How does a small helical protein hold on to a surface rich in arginine? The target, the DNA binding domain-containing protein of the excisionase family from Nocardioidaceae, offers positive charges, exposed backbone and a few nonpolar patches, each calling for different chemistry. Every structure and every effect on binding described here is computed, not measured.

Target sequence: MSVIESTKPGAFVSLAQAADILGISVHTLRRRIAAGELPAFRTGRRIIRVRVTDLERLLHRVPTWG

Starting minibinder: SLRKRLLDELGRLVSELIMRLVLRLAKKYGASPEAIEAARAMPGEDAVNDANTVVYRWFKKNDPEGFKKFNAEFQPIWDAIHDEDVRLEALINQ

All substitutions are in the binder. Each variant is built on and compared with the baseline, the best design so far.

## Variant 1

Q: Is D85W likely to make the binder stickier toward the target?

A: Yes, likely stickier. In helix 4, D85 lies against target T43 and hydrogen-bonds to the backbone of G44. Tryptophan gives up that bond but covers target T43, G44 and R45. Its broad ring probably suits this loop, where glycine leaves the backbone exposed. D85W enters the baseline.

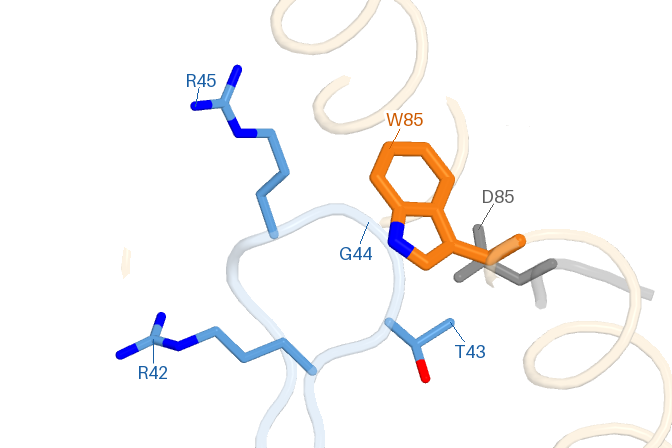
D85W beside target T43, G44 and R45, with the old side chain gray, the new one orange and target residues blue. Dashes in these pictures mark polar contacts in a single prediction; only those that persist from model to model count as bonds in the text.

## Variant 2

Q: If L7S, K60Y and W85N were adopted, would they be worth keeping for binding purposes?

A: No, predicted binding declines sharply, and no reliable complex emerges. In the baseline, L7 in helix 1 rests on target R45, K60 in helix 3 pairs with target D20, and W85 covers the target loop. Losing two nonpolar side chains and a charge may all contribute. The baseline stays.

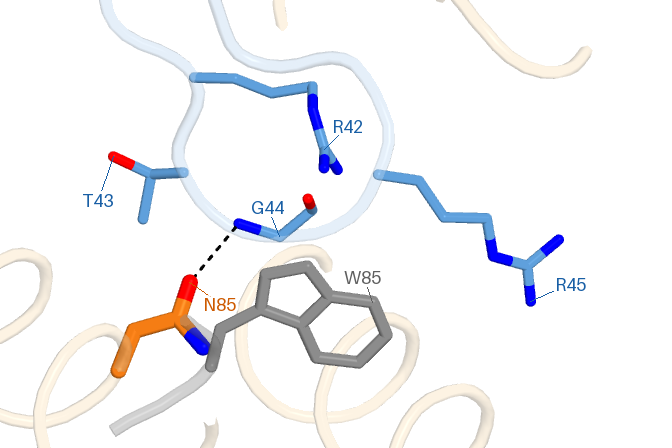
W85N near target R42, T43, G44 and R45.

## Variant 3

Q: Should I expect D46F with W78Y to boost binding?

A: No, expect a decline. In a binder loop, F46 trades a salt bridge to target R30 for packing against R46 and I48. In helix 4, Y78 hydrogen-bonds to target T43 and reaches I47, but loses tryptophan's contact with F12. The missing salt bridge is a plausible cost, though neither substitution is isolated. Both are dropped.

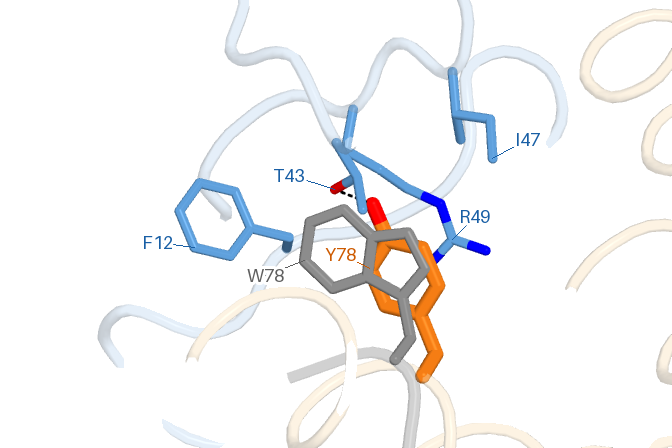
W78Y among target F12, T43, I47 and R49.

## Variant 4

Q: I need a binder at least as good as the baseline. Does the W78H, D79N variant clear that bar?

A: Yes, it is predicted to surpass it by far. W78 packs against target F12, T43 and R49; the smaller histidine stays against the last two and hydrogen-bonds to both. Next door in helix 4, D79 only grazes target F12, whereas N79 hydrogen-bonds to R49. Compact polar groups seem to fit these strands, although the credit belongs to the pair. Both are carried forward.

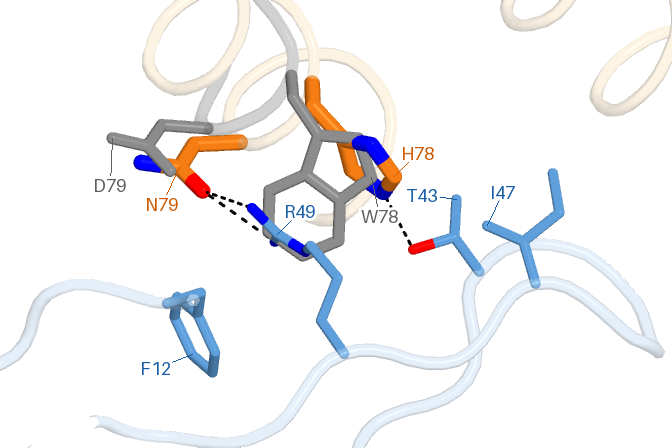
W78H and D79N facing target F12, T43, I47 and R49.

## Variant 5

Q: How do G11N and N52E change affinity for the target?

A: They probably leave it unchanged. In helix 1, G11 skims the target loop, while asparagine leans on target R45 and hydrogen-bonds to its backbone. In helix 3, E52 brushes target S14 much as N52 does, and finds no charged partner. Binder V14 loses contact with target G44, perhaps offsetting the new bond. Neither substitution is kept.

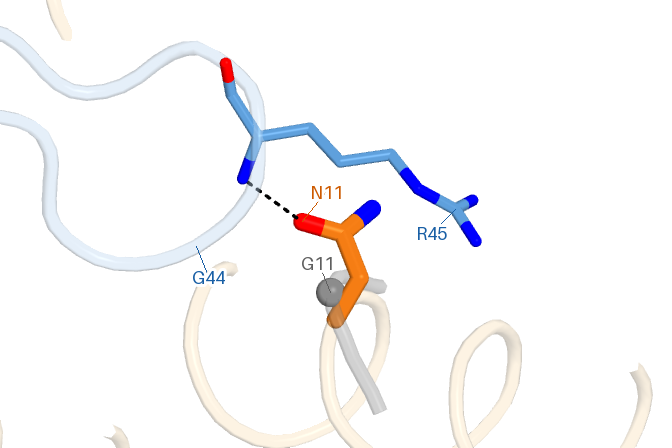
G11N next to target G44 and R45.

## Variant 6

Q: Evaluate the effect of S15K, N52E and Y56F on affinity.

A: Predicted affinity increases. This time E52 forms a salt bridge with target R49. Nearby in helix 3, F56 keeps tyrosine's packing on target A16 and Q17 but loses its contact with D20, including the hydrogen bond. In helix 1, K15 hardly reaches target I47, like the serine before it. The new bridge may explain the gain, but N52E made none in variant 5, so its surroundings seem to matter. All three join the baseline.

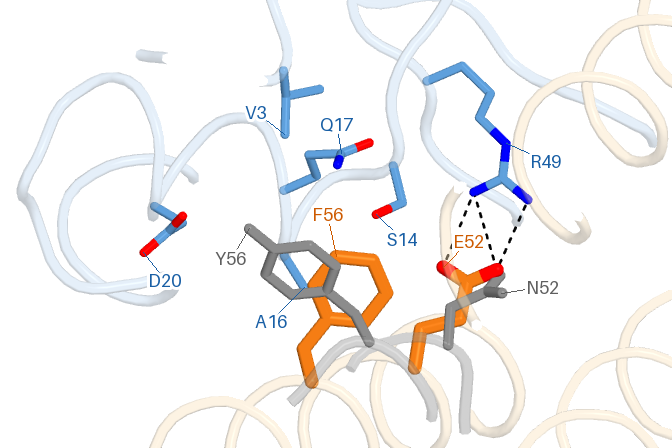
Y56F and N52E with target S14, A16, Q17, D20 and R49.

## Variant 7

Q: Are L21E, Q75A and E89K likely to make the binder stickier?

A: No, likely much less sticky. Alanine at position 75 in helix 4 removes a hydrogen bond to the backbone of target F12, and binder N79 also lets go of F12. Positions 21 (helix 1) and 89 (helix 4) have no lasting target contact before or after, so any effect of their new charges is presumably indirect. The baseline is retained.

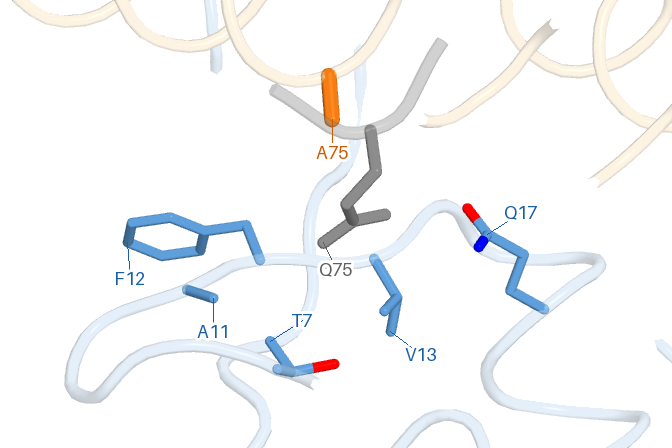
Q75A near target A11, F12 and V13.

## Variant 8

Q: If D8S, D50E and W85H were adopted, would they be worth keeping?

A: No, predicted binding falls steeply, leaving no trustworthy pose. Serine cannot reproduce the salt bridge from D8 in helix 1 to target R45, and histidine offers less surface than W85 to target T43 and G44. Either could matter, as could lengthening D50, which sits in helix 3 at the edge of target R30. None is adopted.

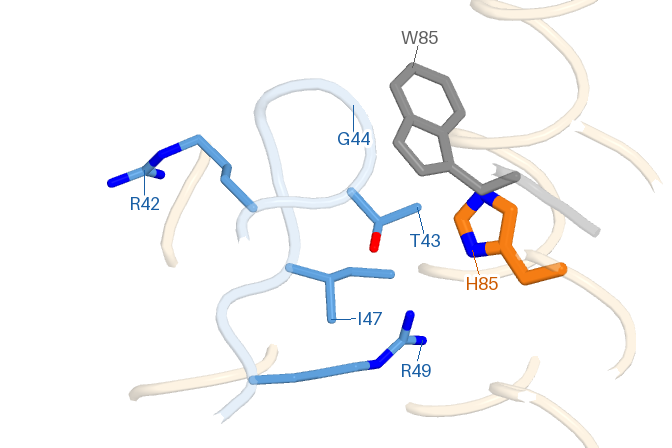
W85H near target R42, T43 and G44.

## Variant 9

Q: Should I expect G11N with E89K to boost binding?

A: No, expect a decline. N11 adds packing against target G44 and R45. K89, however, puts a positive charge near target R42, where E89 has no steady contact, and binder N79 again loses target F12. Repulsion between lysine and arginine is a reasonable suspect. The pair is set aside.

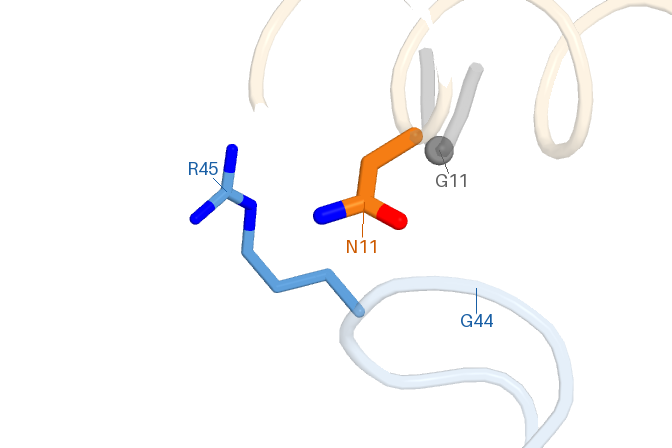
G11N alongside target G44 and R45.

## Variant 10

Q: Does the G11N, A38E, K69R variant at least equal the baseline?

A: Yes, it is predicted to match it. N11 again bonds to the backbone of target R45. Positions 38 (helix 2) and 69 (helix 4) stay clear of the target with either side chain, which may be why they tolerate change. With no gain, the baseline stands.

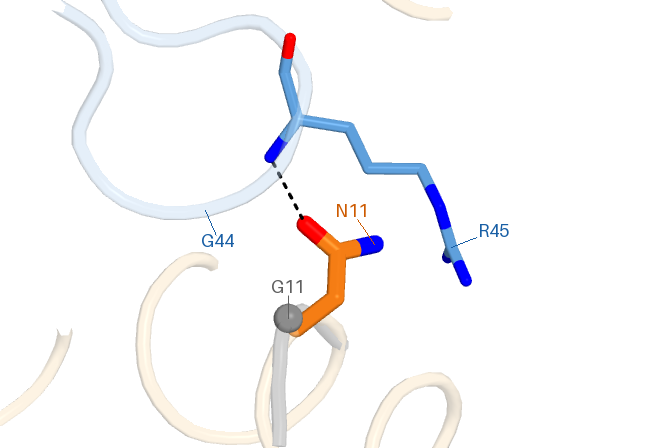
G11N with target G44 and R45.

## Variant 11

Q: How do E52R, F56M and F74L change affinity?

A: They probably lower it greatly, and the binder has no dependable placement. Arginine replaces the acidic partner of target R49 with a like charge, a plausible source of repulsion. Methionine removes the flat ring lying on target A16 and Q17, and leucine replaces a helix 4 ring that only skims target R49. Their shares cannot be separated, and all are discarded.

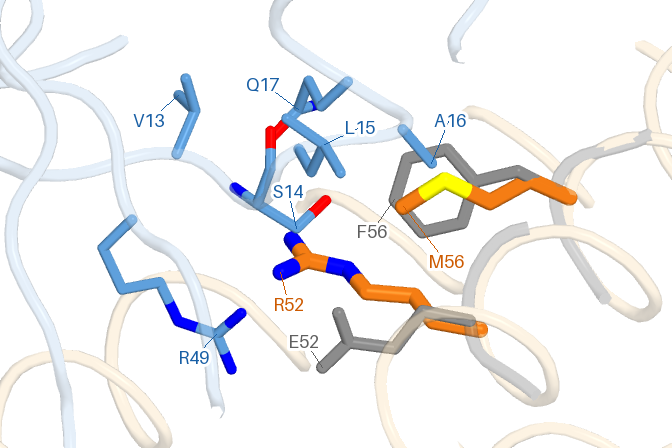
E52R and F56M laid onto the earlier design's pose, near target A16, Q17 and R49.

## Variant 12

Q: Evaluate the effect of D8L, E52D and N71L on affinity.

A: Predicted affinity decreases sharply, again without a credible pose. The leucines can make neither the salt bridge from D8 to target R45 nor the hydrogen bond from N71, in helix 4, to target Q17. D52 keeps its charge but may be too short to reach target R49. The baseline remains.

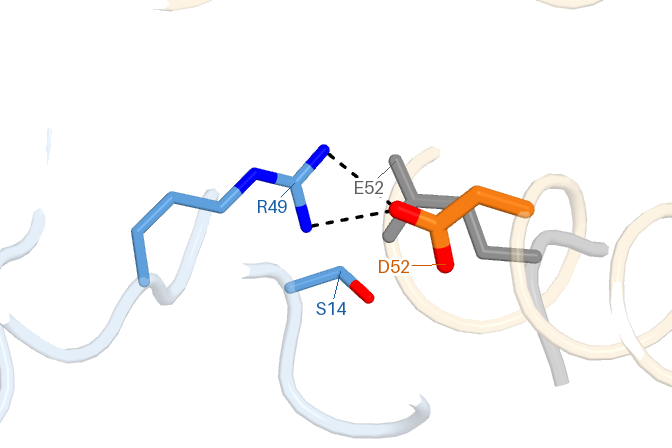
E52D near target S14 and R49.

## Variant 13

Q: Are E45R, D46E and F56L likely to make the binder stickier?

A: No, likely far less sticky. In the baseline, binder loop residues E45 and D46 both form salt bridges with target R46. The binder's new R45 sets a like charge beside it, and E46 keeps only the bridge to target R30. L56 holds target A16 but loses Q17. Leaving that arginine without acidic partners probably contributes. None is kept.

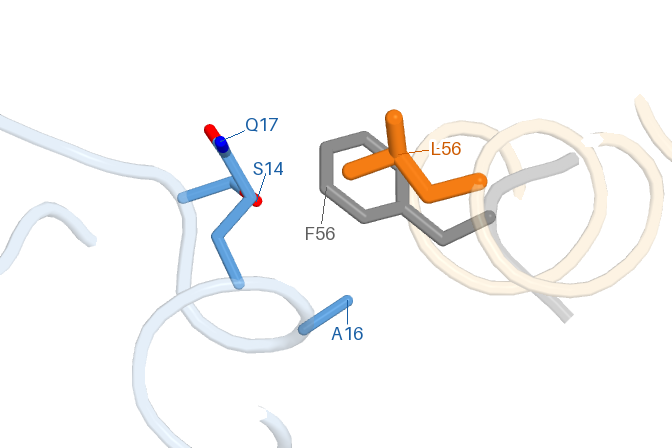
F56L beside target S14, A16 and Q17.

## Variant 14

Q: If E89K alone were adopted, would it be worth keeping?

A: No, predicted binding declines severely, and the binding pose becomes uncertain. E89 has no stable target contact, so direct contacts do not explain this. Variants 7 and 9 also carry E89K and also lose ground, suggesting that reversing this charge near an arginine-rich surface is costly even at a distance. E89 stays.

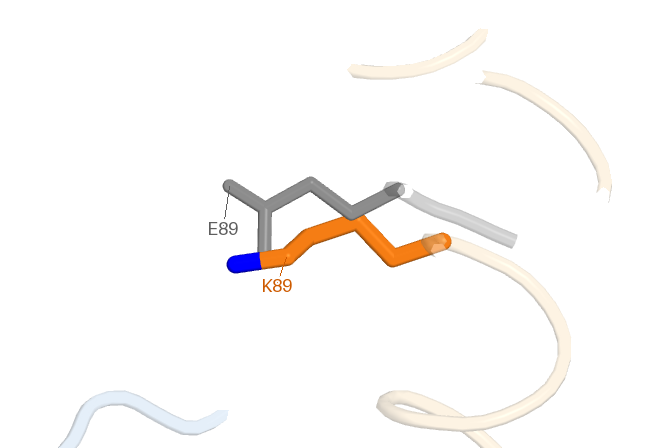
E89K, with no target residue close enough to be drawn.

## Variant 15

Q: Should I expect E45K to boost binding?

A: No, expect a decline. Lysine still lies against target R46, but the glutamate's salt bridge gives way to two neighboring positive charges. This single substitution agrees with variant 13: the binder loop appears to need the acid as well as the packing. E45 is retained.

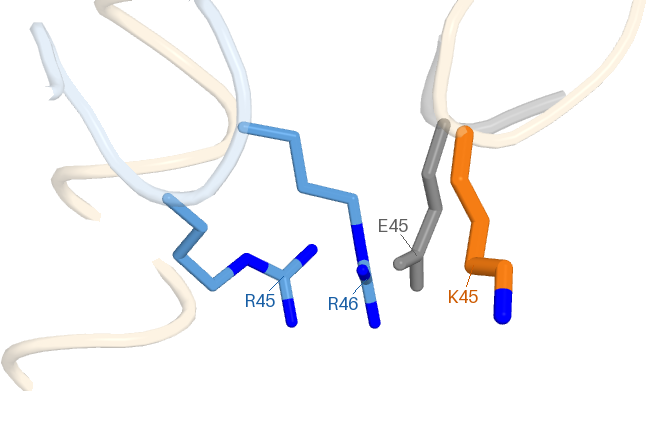
E45K beside target R45 and R46.

## Variant 16

Q: Is the G11N, Q75A variant at least as good as the baseline?

A: Yes, the two are predicted to be about level. A75 gives up the backbone hydrogen bond to target F12, while N11 gains one to target R45. The Q75 bond therefore looks dispensable here, making it a weaker suspect for variant 7's loss. The baseline is unchanged.

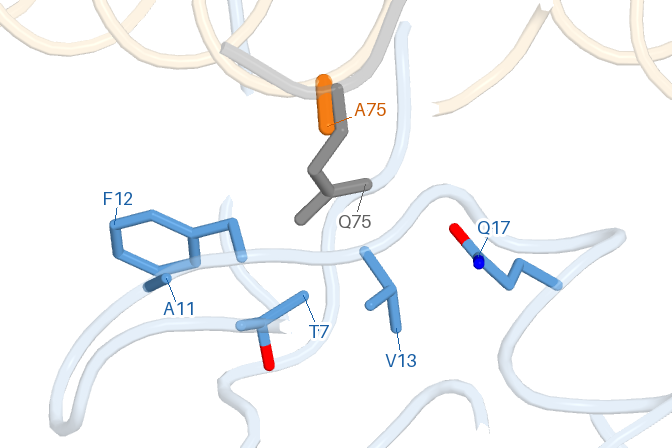
Q75A with target A11, F12 and V13.

## Variant 17

Q: How does G11N alone change affinity?

A: It probably leaves it unchanged. Glycine just grazes target G44, whereas asparagine packs against target R45 and bonds to its backbone. Binder I18 and H82 also gain contacts, with target T43 and R42 respectively. The contacts do not explain the tie; perhaps the new bonds merely replace bonds to water. G11 stays.

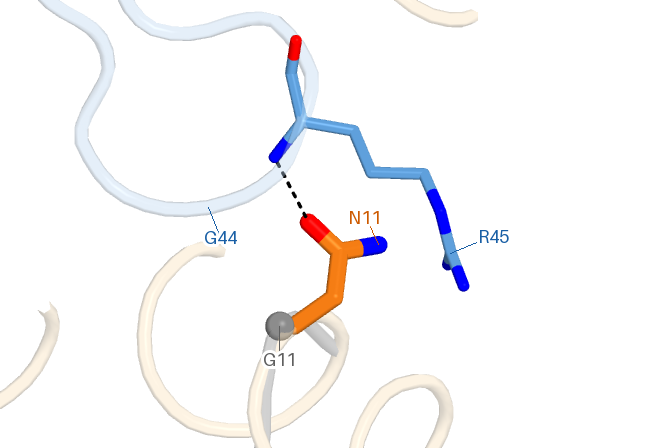
G11N facing target G44 and R45.

## Variant 18

Q: Evaluate the effect of G11N with I36V on affinity.

A: No discernible effect is predicted. N11 repeats its contacts with target R45. Position 36 in helix 2 makes no sustained target contact as isoleucine or valine, so trimming it seems harmless. Neither is carried forward.

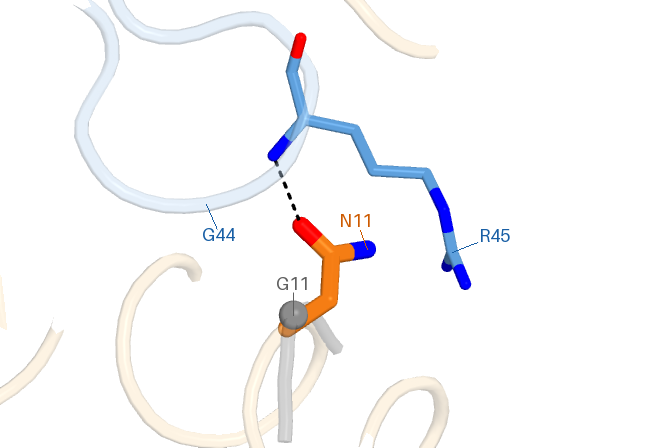
G11N near target G44 and R45.

## What this target wants

The best design is variant 6, which carries S15K, N52E, Y56F, W78H, D79N and D85W. It is predicted to bind far better than the start, with a confidently modelled interface.

Final sequence: SLRKRLLDELGRLVKELIMRLVLRLAKKYGASPEAIEAARAMPGEDAVNDAETVVFRWFKKNDPEGFKKFNAEFQPIHNAIHDEWVRLEALINQ

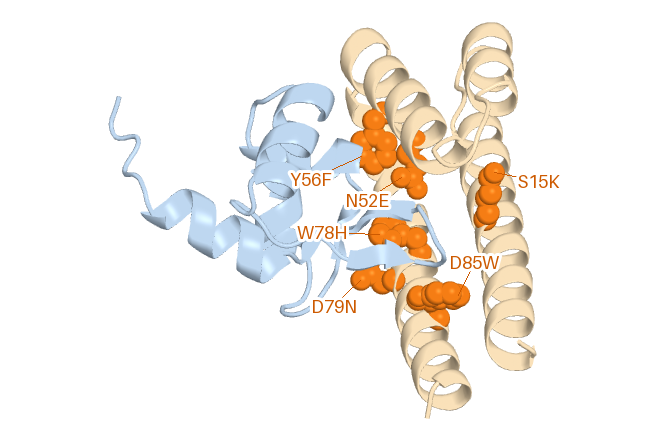
The final complex, with the target pale blue, the binder pale orange and side chains that differ from the start as orange spheres.

The predictions favor acids facing the target's arginines: binder D8 for R45, E45 and D46 for R46, D46 also for R30, and E52 for R49. Binder K60 supplies the opposite charge for target D20.

They also favor a broad ring at binder position 85 over target T43 and G44, and compact polar side chains at 78 and 79, which in the final design hydrogen-bond to target R49 and the F12 backbone. Binder F56 covers target A16 and Q17, although its contribution is never isolated. Binder I18 and V48 pack against target I47, and N49 bonds to the backbone of target R46 and I48, but none of these is varied.

The clearest thing to avoid is a positive charge at binder position 45 or 89. Replacing D8, F56 or W85 also accompanies large predicted losses, always alongside other substitutions. An added hydrogen bond at position 11 brings no predicted gain, so a new contact is not by itself a reason to keep a substitution.